A binder at this site on the ferric uptake regulation protein from Bacillota has to match a largely polar surface. Acidic and basic side chains lie among tyrosines, a few aliphatic residues and exposed backbone, and any polar group that is buried needs a partner to replace the water it loses.

Target sequence: MSISKEKFKEMLKEKGLKVTNQRLLVLEVLADHRDRHMTAEDIYDLVKEDYPEIGLATIYRTVQLLLEMQLVDRINLDDGCVRYEIGEFFDGEERHHHHHHLICKTCGKVLPFKDDLLDELERHIEDATGFHVLDHELKFYGQCKECLERQNSTEKHVEV

Starting design, a helical minibinder of 64 residues: SRYDTPRYRRLRRIFFLYHPPLFNREADRALAEADDDASDDEENRIIERVGDRLFDRFLAALAQ

Computed backbone of the complex, before any changes:
Amino acid sequence: MSISKEKFKEMLKEKGLKVTNQRLLVLEVLADHRDRHMTAEDIYDLVKEDYPEIGLATIYRTVQLLLEMQLVDRINLDDGCVRYEIGEFFDGEERHHHHHHLICKTCGKVLPFKDDLLDELERHIEDATGFHVLDHELKFYGQCKECLERQNSTEKHVEV
Amino acid sequence: SRYDTPRYRRLRRIFFLYHPPLFNREADRALAEADDDASDDEENRIIERVGDRLFDRFLAALAQ
């Protein structure tokens, strides 16, 4: 389901941010290309199609601001490039979570995963050790549904 | 131009990934001096000038 422009404006206002053209366009580009984990330069190239006078420094500032407000999330892939995706801004809670990532070893697909059970784990860690958990990040490596279905037609079992 | 080469873009990426607090602080200072009713385009031009200035200093430091 696509996110409306009015929803983006609402979320910017809720976070105390001025509604600006570049902020809306960055959010729209990320929402329209959820299957791409884009670098800031990728975002710049797409935003420039609708806002030709935009500069790269403005894109970097915009992405950093949206990241700090949790409207955008950062993902680090094994390729050494920092990439971004639309965040879970429908979670109006004060919690601050990275998306967890499921990485297909066969096709390279990266899928988001979010699970409240890890909040319980953080609470347990704090109770048991006194360590105050500020954040966590999990990556799971395996096979996506499509690759697994292809392998099951030709193999006895799936390896992890 | 030198601003469009792959090498230059890589160096800009490195700069902005490792210096966001400096850049944002300088941008905030420059925007605070702008008119309260500045357009998005005016604010973005200010941000670009700050970015260019700081990136040029970064490049000069690397050349030493």

All structures and binding effects described here were computed rather than measured. Each round made one change to the running best, which at first was the starting design.

## Round 1: Leu17→Glu

Leu17→Glu probably made a better binder. In the binder's first helix, leucine had rested against target Val82, and glutamate kept that contact, while binder Arg13 stopped packing against target Glu41. The position may be exposed enough to suit a charged tip, but no new interaction explained the gain. The change was carried forward.

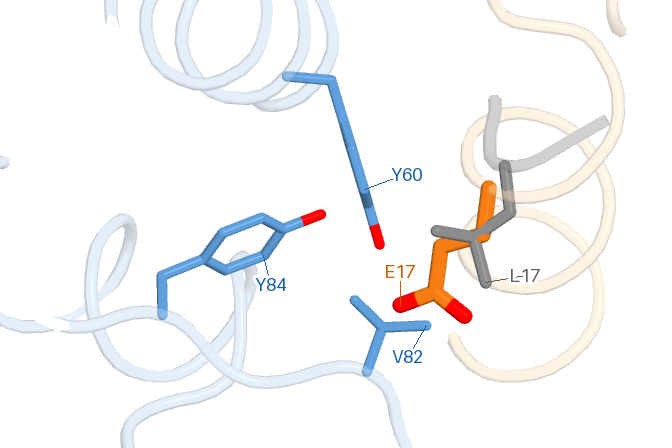
Leu17→Glu, with the old side chain in gray, the new one in orange, and target Tyr60, Val82 and Tyr84 in blue. Each close-up shows one of several predicted models, with close polar atoms joined by dashes; a bond that most other predictions lack is treated as absent in the text.

## Round 2: Asn44→Met

With Asn44→Met, predicted affinity stayed about where it was. Asparagine, in the binder's third helix, had hydrogen-bonded to target Gln22 and Tyr51 and touched Thr58. Methionine gave up those bonds and lay against target Tyr51, Glu53, Ile54 and Thr58, so broader packing may have paid for the lost polar contacts. Asparagine was kept.

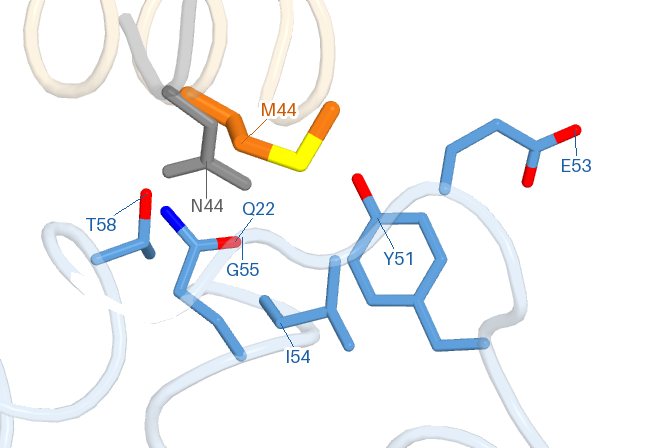
Asn44→Met among target Gln22, Tyr51, Glu53, Ile54, Gly55 and Thr58.

## Round 3: Ile47→Asp

As a result of Ile47→Asp, modelled affinity was lost. Like isoleucine, aspartate at this third-helix position sat against target Thr58 and Arg61, and it added a salt bridge to that arginine. The ion pair plausibly failed to repay the cost of stripping water from a carboxylate within the interface. The change was dropped.

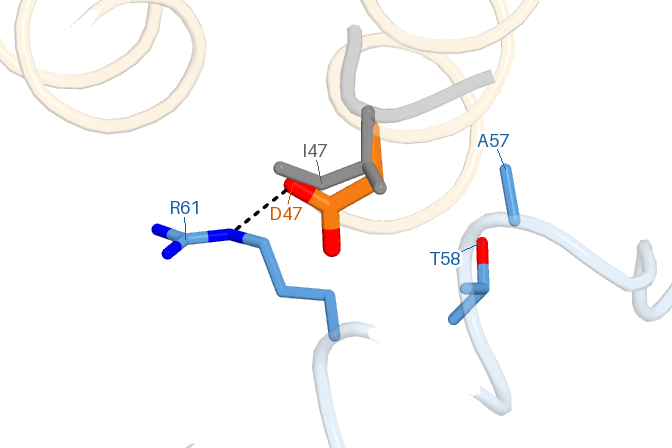
Ile47→Asp beside target Ala57, Thr58 and Arg61.

## Round 4: Glu43→Asp

In silico, Glu43→Asp did not appreciably alter affinity. The shorter acid still reached from the third helix to form a salt bridge with target Lys18, and now packed against it too. Nearby contacts shifted, including the loss of binder Asn44's hydrogen bond to target Gln22, with no evident net effect. Glutamate stayed.

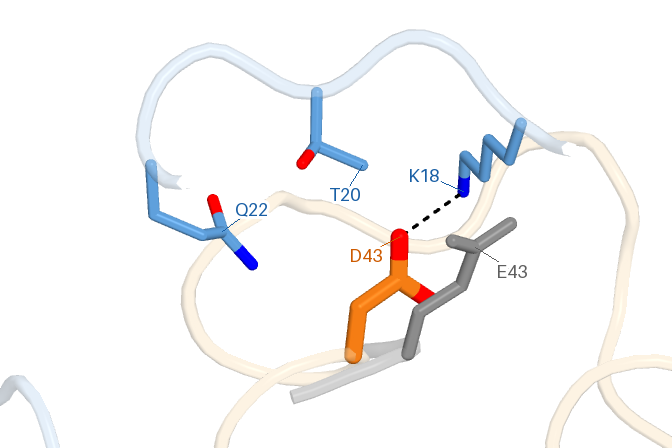
Glu43→Asp near target Lys18, Thr20 and Gln22.

## Round 5: Glu43→Gln

The prediction for Glu43→Gln placed it level with the running best. The neutral amide lost the salt bridge to target Lys18 and only grazed that residue. Taken with the aspartate result, this suggested that the bridge contributed little, as is common for ion pairs open to water. The running best was unchanged.

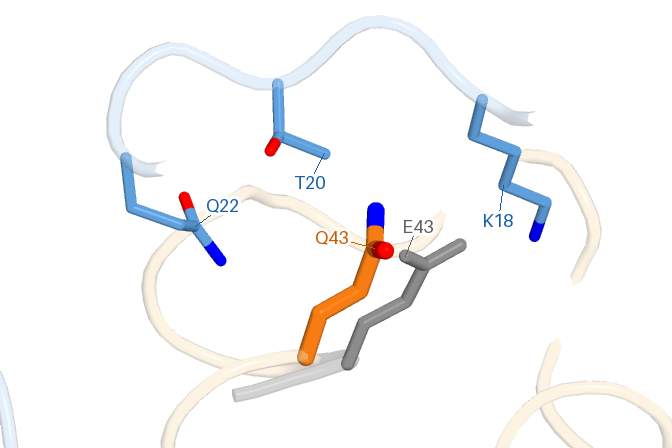
Glu43→Gln with target Lys18, Thr20 and Gln22.

## Round 6: Glu17→Arg

The Glu17→Arg change compromised predicted affinity. Arginine left target Val82 to form a salt bridge with target Glu41 and a hydrogen bond to the backbone of target Gly80, while binder Pro20 lost its contact with target Gln64. The lost packing and the cost of ordering a long side chain may have outweighed the new bonds. Glutamate was retained.

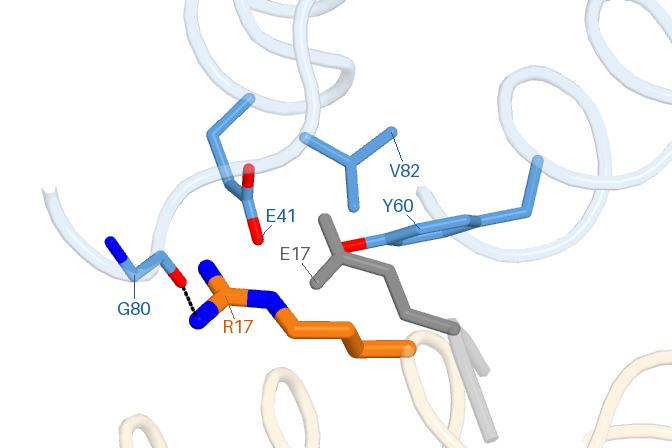
Glu17→Arg with target Glu41, Tyr60, Gly80 and Val82.

## Round 7: Arg9→Asn

Arg9→Asn was probably neutral for binding, according to the prediction. This first-helix arginine had formed a salt bridge with target Asp45 in the starting model, but in the running best it merely brushed target Glu41. Asparagine did the same, so there was apparently little to lose. The change was not adopted.

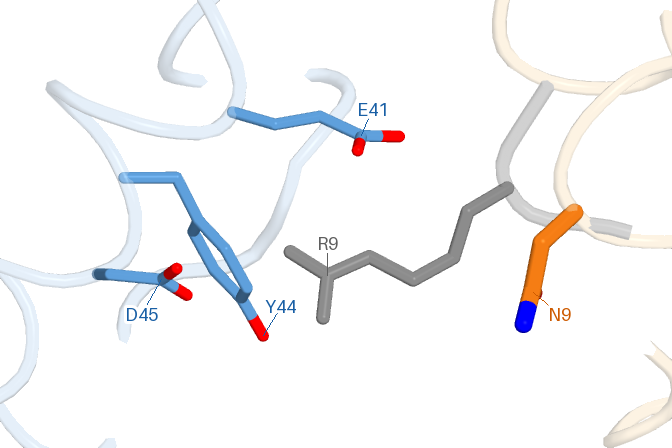
Arg9→Asn near target Glu41, Tyr44 and Asp45.

## Round 8: Asn44→Phe

With Asn44→Phe, computed affinity fell sharply. The ring pressed against target Tyr51, Ile54 and Thr58, and asparagine's hydrogen bonds to target Gln22 and Tyr51 disappeared. Methionine had shed the same bonds without penalty, so the likelier cause was shape: a broad, rigid ring may not fit where a flexible chain can. Asparagine remained.

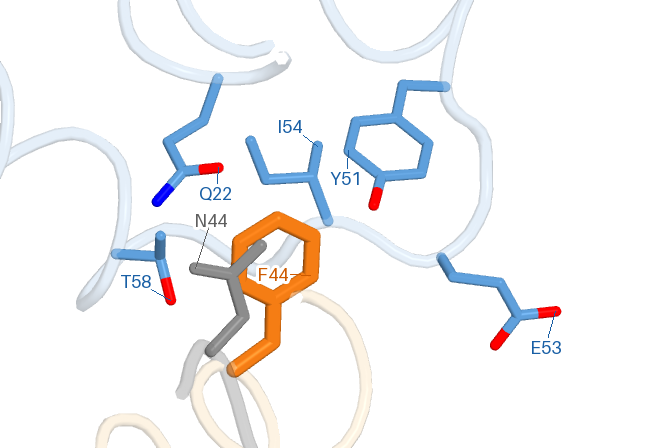
Asn44→Phe among target Gln22, Tyr51, Glu53, Ile54 and Thr58.

## Round 9: Ile47→Thr

Ile47→Thr brought a gain in predicted affinity. Threonine stayed against target Thr58 but no longer reached target Arg61. Nearby, binder Asn44 exchanged its hydrogen bond to target Gln22 for one to the backbone of target Glu53, and binder Asp40 settled against target Asn21. A smaller side chain, still branched and free of aspartate's charge, may have let the third helix seat better. This design became the running best.

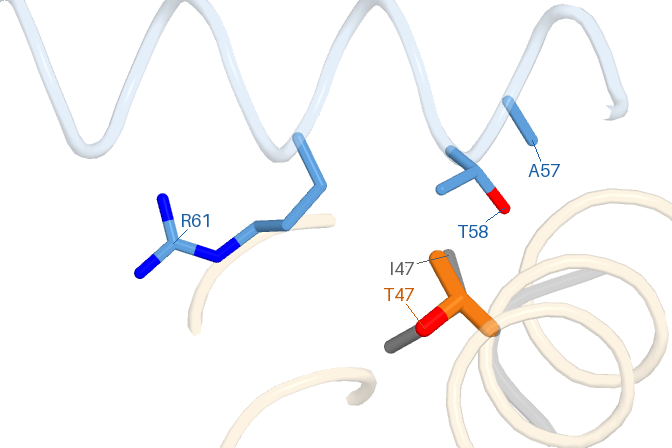
Ile47→Thr beside target Ala57, Thr58 and Arg61.

## Round 10: Ala60→Glu

In silico, Ala60→Glu left affinity essentially unaltered. The position lay near the end of the binder's third helix, and neither side chain made lasting contact with the target, which probably explained the indifference. Alanine was kept.

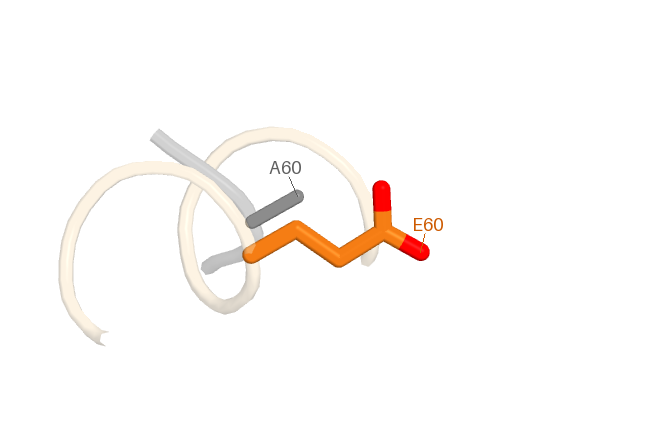
Ala60→Glu, with no target residue close enough to be drawn.

## Round 11: Arg9→Asp

Modelling of Arg9→Asp placed it below the running best. Arginine's slight contact with target Glu41 vanished, and farther away, binder Asn44 returned to target Gln22 and Tyr51 and let go of the Glu53 backbone. Since neutral asparagine had been tolerated at binder position 9, the penalty probably came from putting a negative charge near target Glu41 and Asp45. Arginine stayed.

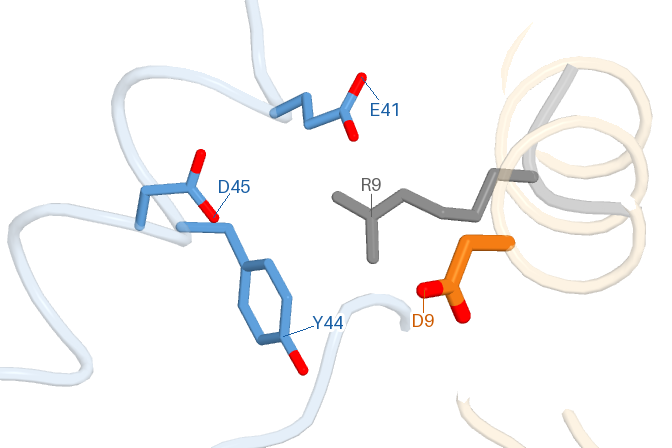
Arg9→Asp near target Glu41, Tyr44 and Asp45.

## Round 12: Ala38→Ile

The Ala38→Ile change spared predicted affinity. This binder loop residue hydrogen-bonded to target Lys18 through its backbone, which it could do with either side chain. Binder Glu43 swapped its salt bridge with target Lys18 for bridges to target Arg23 and Arg61, without apparent benefit. The change was set aside.

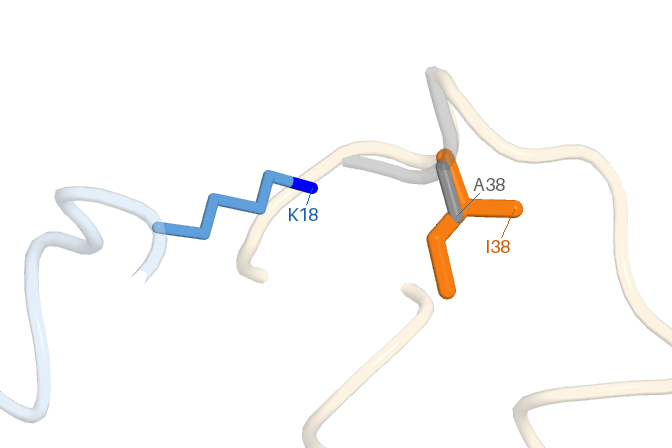
Ala38→Ile next to target Lys18.

## Round 13: Glu17→Ile

Glu17→Ile was predicted to make a worse binder. In the running best, glutamate lay against target Tyr60 and Val82, whereas isoleucine found no stable partner. Glutamate had now outperformed leucine, arginine and isoleucine, suggesting a preference for a flexible acid of moderate length, although no charged partner accounted for it. Glutamate remained in place.

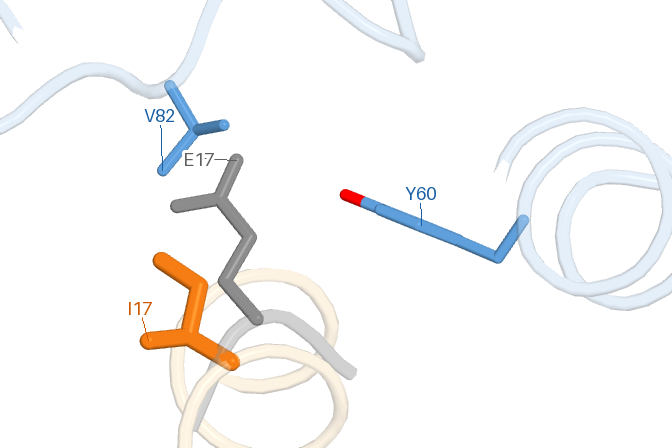
Glu17→Ile beside target Tyr60 and Val82.

## Round 14: Phe23→Ile

With Phe23→Ile, modelled affinity fell. From the binder's second helix, phenylalanine had covered target Ala57 and Arg61, but isoleucine held no lasting contact. It presumably lacked the ring's reach and flat face, and extra packing by binder Phe16 and Thr47 did not make up the difference. Phenylalanine was kept.

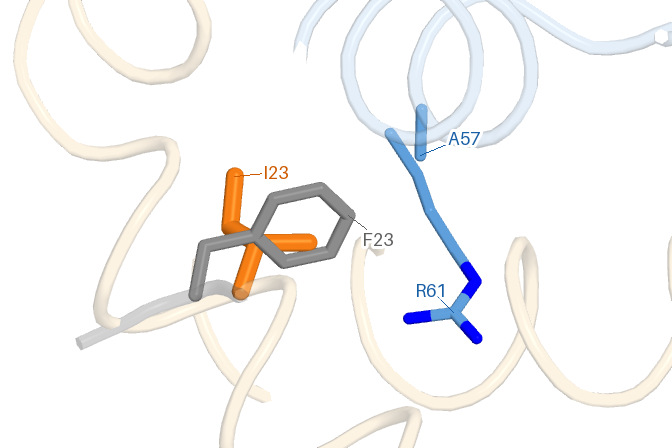
Phe23→Ile with target Ala57 and Arg61.

## Round 15: Gly51→Met

As a result of Gly51→Met, predicted affinity was neither gained nor lost. Glycine in the third helix had scarcely met target Ala57, whereas methionine packed against it, and binder Asp4 also engaged target Leu56. However, binder Glu17 came away from target Tyr60 and Val82, and binder Asn24 from target Arg61, so the effects may have cancelled. Glycine stayed.

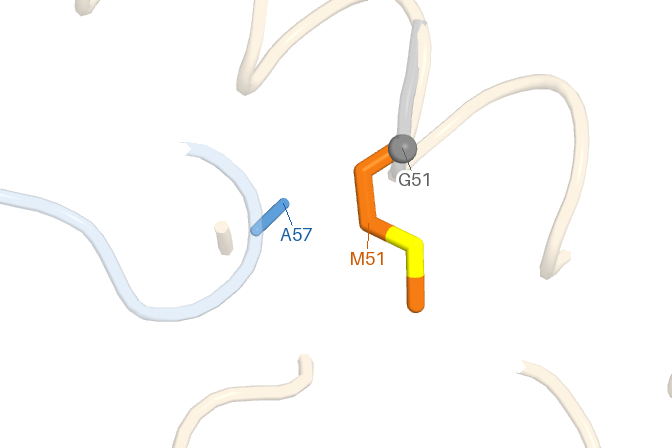
Gly51→Met next to target Ala57.

## Round 16: Asn44→Thr

In silico, Asn44→Thr lowered affinity. By now asparagine hydrogen-bonded to the target backbone at Glu53 and Gly55, bonded to target Thr58 and leaned on target Ile54. Threonine replaced this network with a hydrogen bond and packing at target Tyr51. Short and branched close to the backbone, it probably could not reach along the target loop as asparagine and methionine had. The change was dropped.

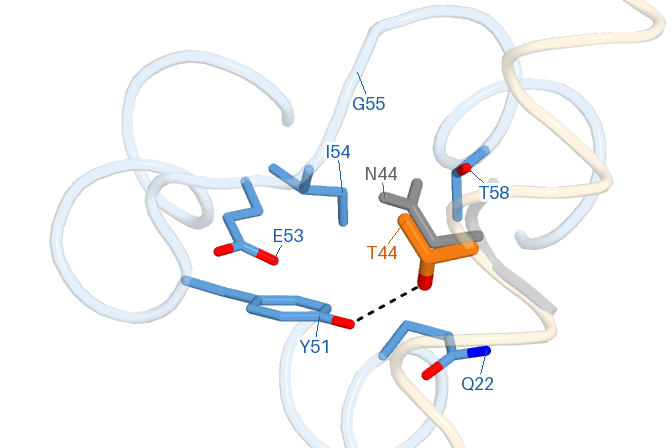
Asn44→Thr among target Gln22, Tyr51, Glu53, Ile54, Gly55 and Thr58.

## Round 17: Asp41→Ala

The prediction for Asp41→Ala placed it above the running best. Aspartate, early in the third helix, had hydrogen-bonded to target Tyr51, which alanine only skimmed. Elsewhere, binder Asp4 gained hydrogen bonds to target Tyr44 and the backbone of target Leu56. Alanine may have helped by favoring the helix or by removing an acid that earlier models had put close to target Glu53, though the local contacts did not settle the cause. The change was carried forward.

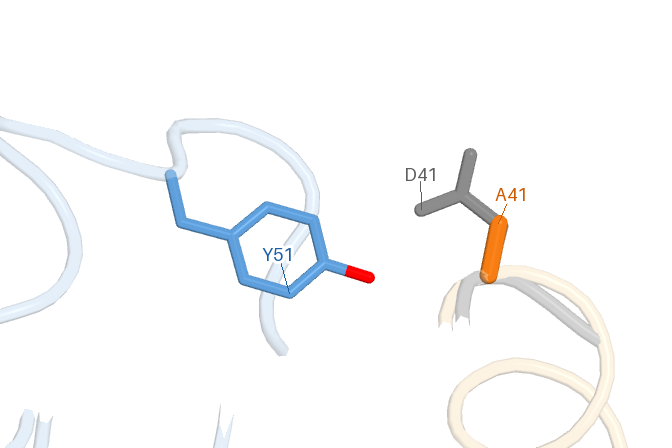
Asp41→Ala next to target Tyr51.

## The final design

The overall best carried Leu17→Glu/Asp41→Ala/Ile47→Thr. It was predicted to bind far better than the starting design, and its interface was modelled with confidence.

Final sequence: SRYDTPRYRRLRRIFFEYHPPLFNREADRALAEADDDASDAEENRITERVGDRLFDRFLAALAQ

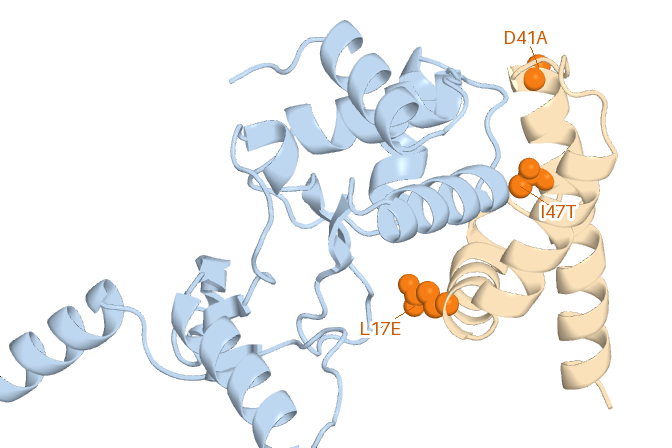
The final complex, with the target in pale blue, the binder in pale orange and the side chains from Leu17→Glu/Asp41→Ala/Ile47→Thr as orange spheres.

## What the target wants from a binder

The predictions favored an interface centered on the target stretch from Glu53 to Arg61. Binder Asn44 and Glu48 hydrogen-bonded to its exposed backbone and to target Thr58, while binder Phe16 and Phe23 covered target Ala57, Tyr60 and Arg61. Around them, binder Arg9, Arg13 and Asp28 paired with target Asp45, Glu41 and Arg61, respectively. Binder Arg13, Phe16, Asp28 and Glu48 were never varied, so their roles rested on modelled contacts alone.

On the binder, the predictions favored glutamate at 17, an aromatic ring at 23, alanine over aspartate at 41, and small, neutral threonine at 47. Position 44 suited asparagine, with flexible methionine comparable in an earlier design. Positions 38, 43, 51 and 60 tolerated the changes tried. The predictions argued against aspartate at 9 or 47, aliphatic residues or arginine at 17, isoleucine at 23, and threonine or especially phenylalanine at 44. They also gave no reason to add a salt bridge for its own sake, since the new ones at 17 and 47 both came with lower computed affinity.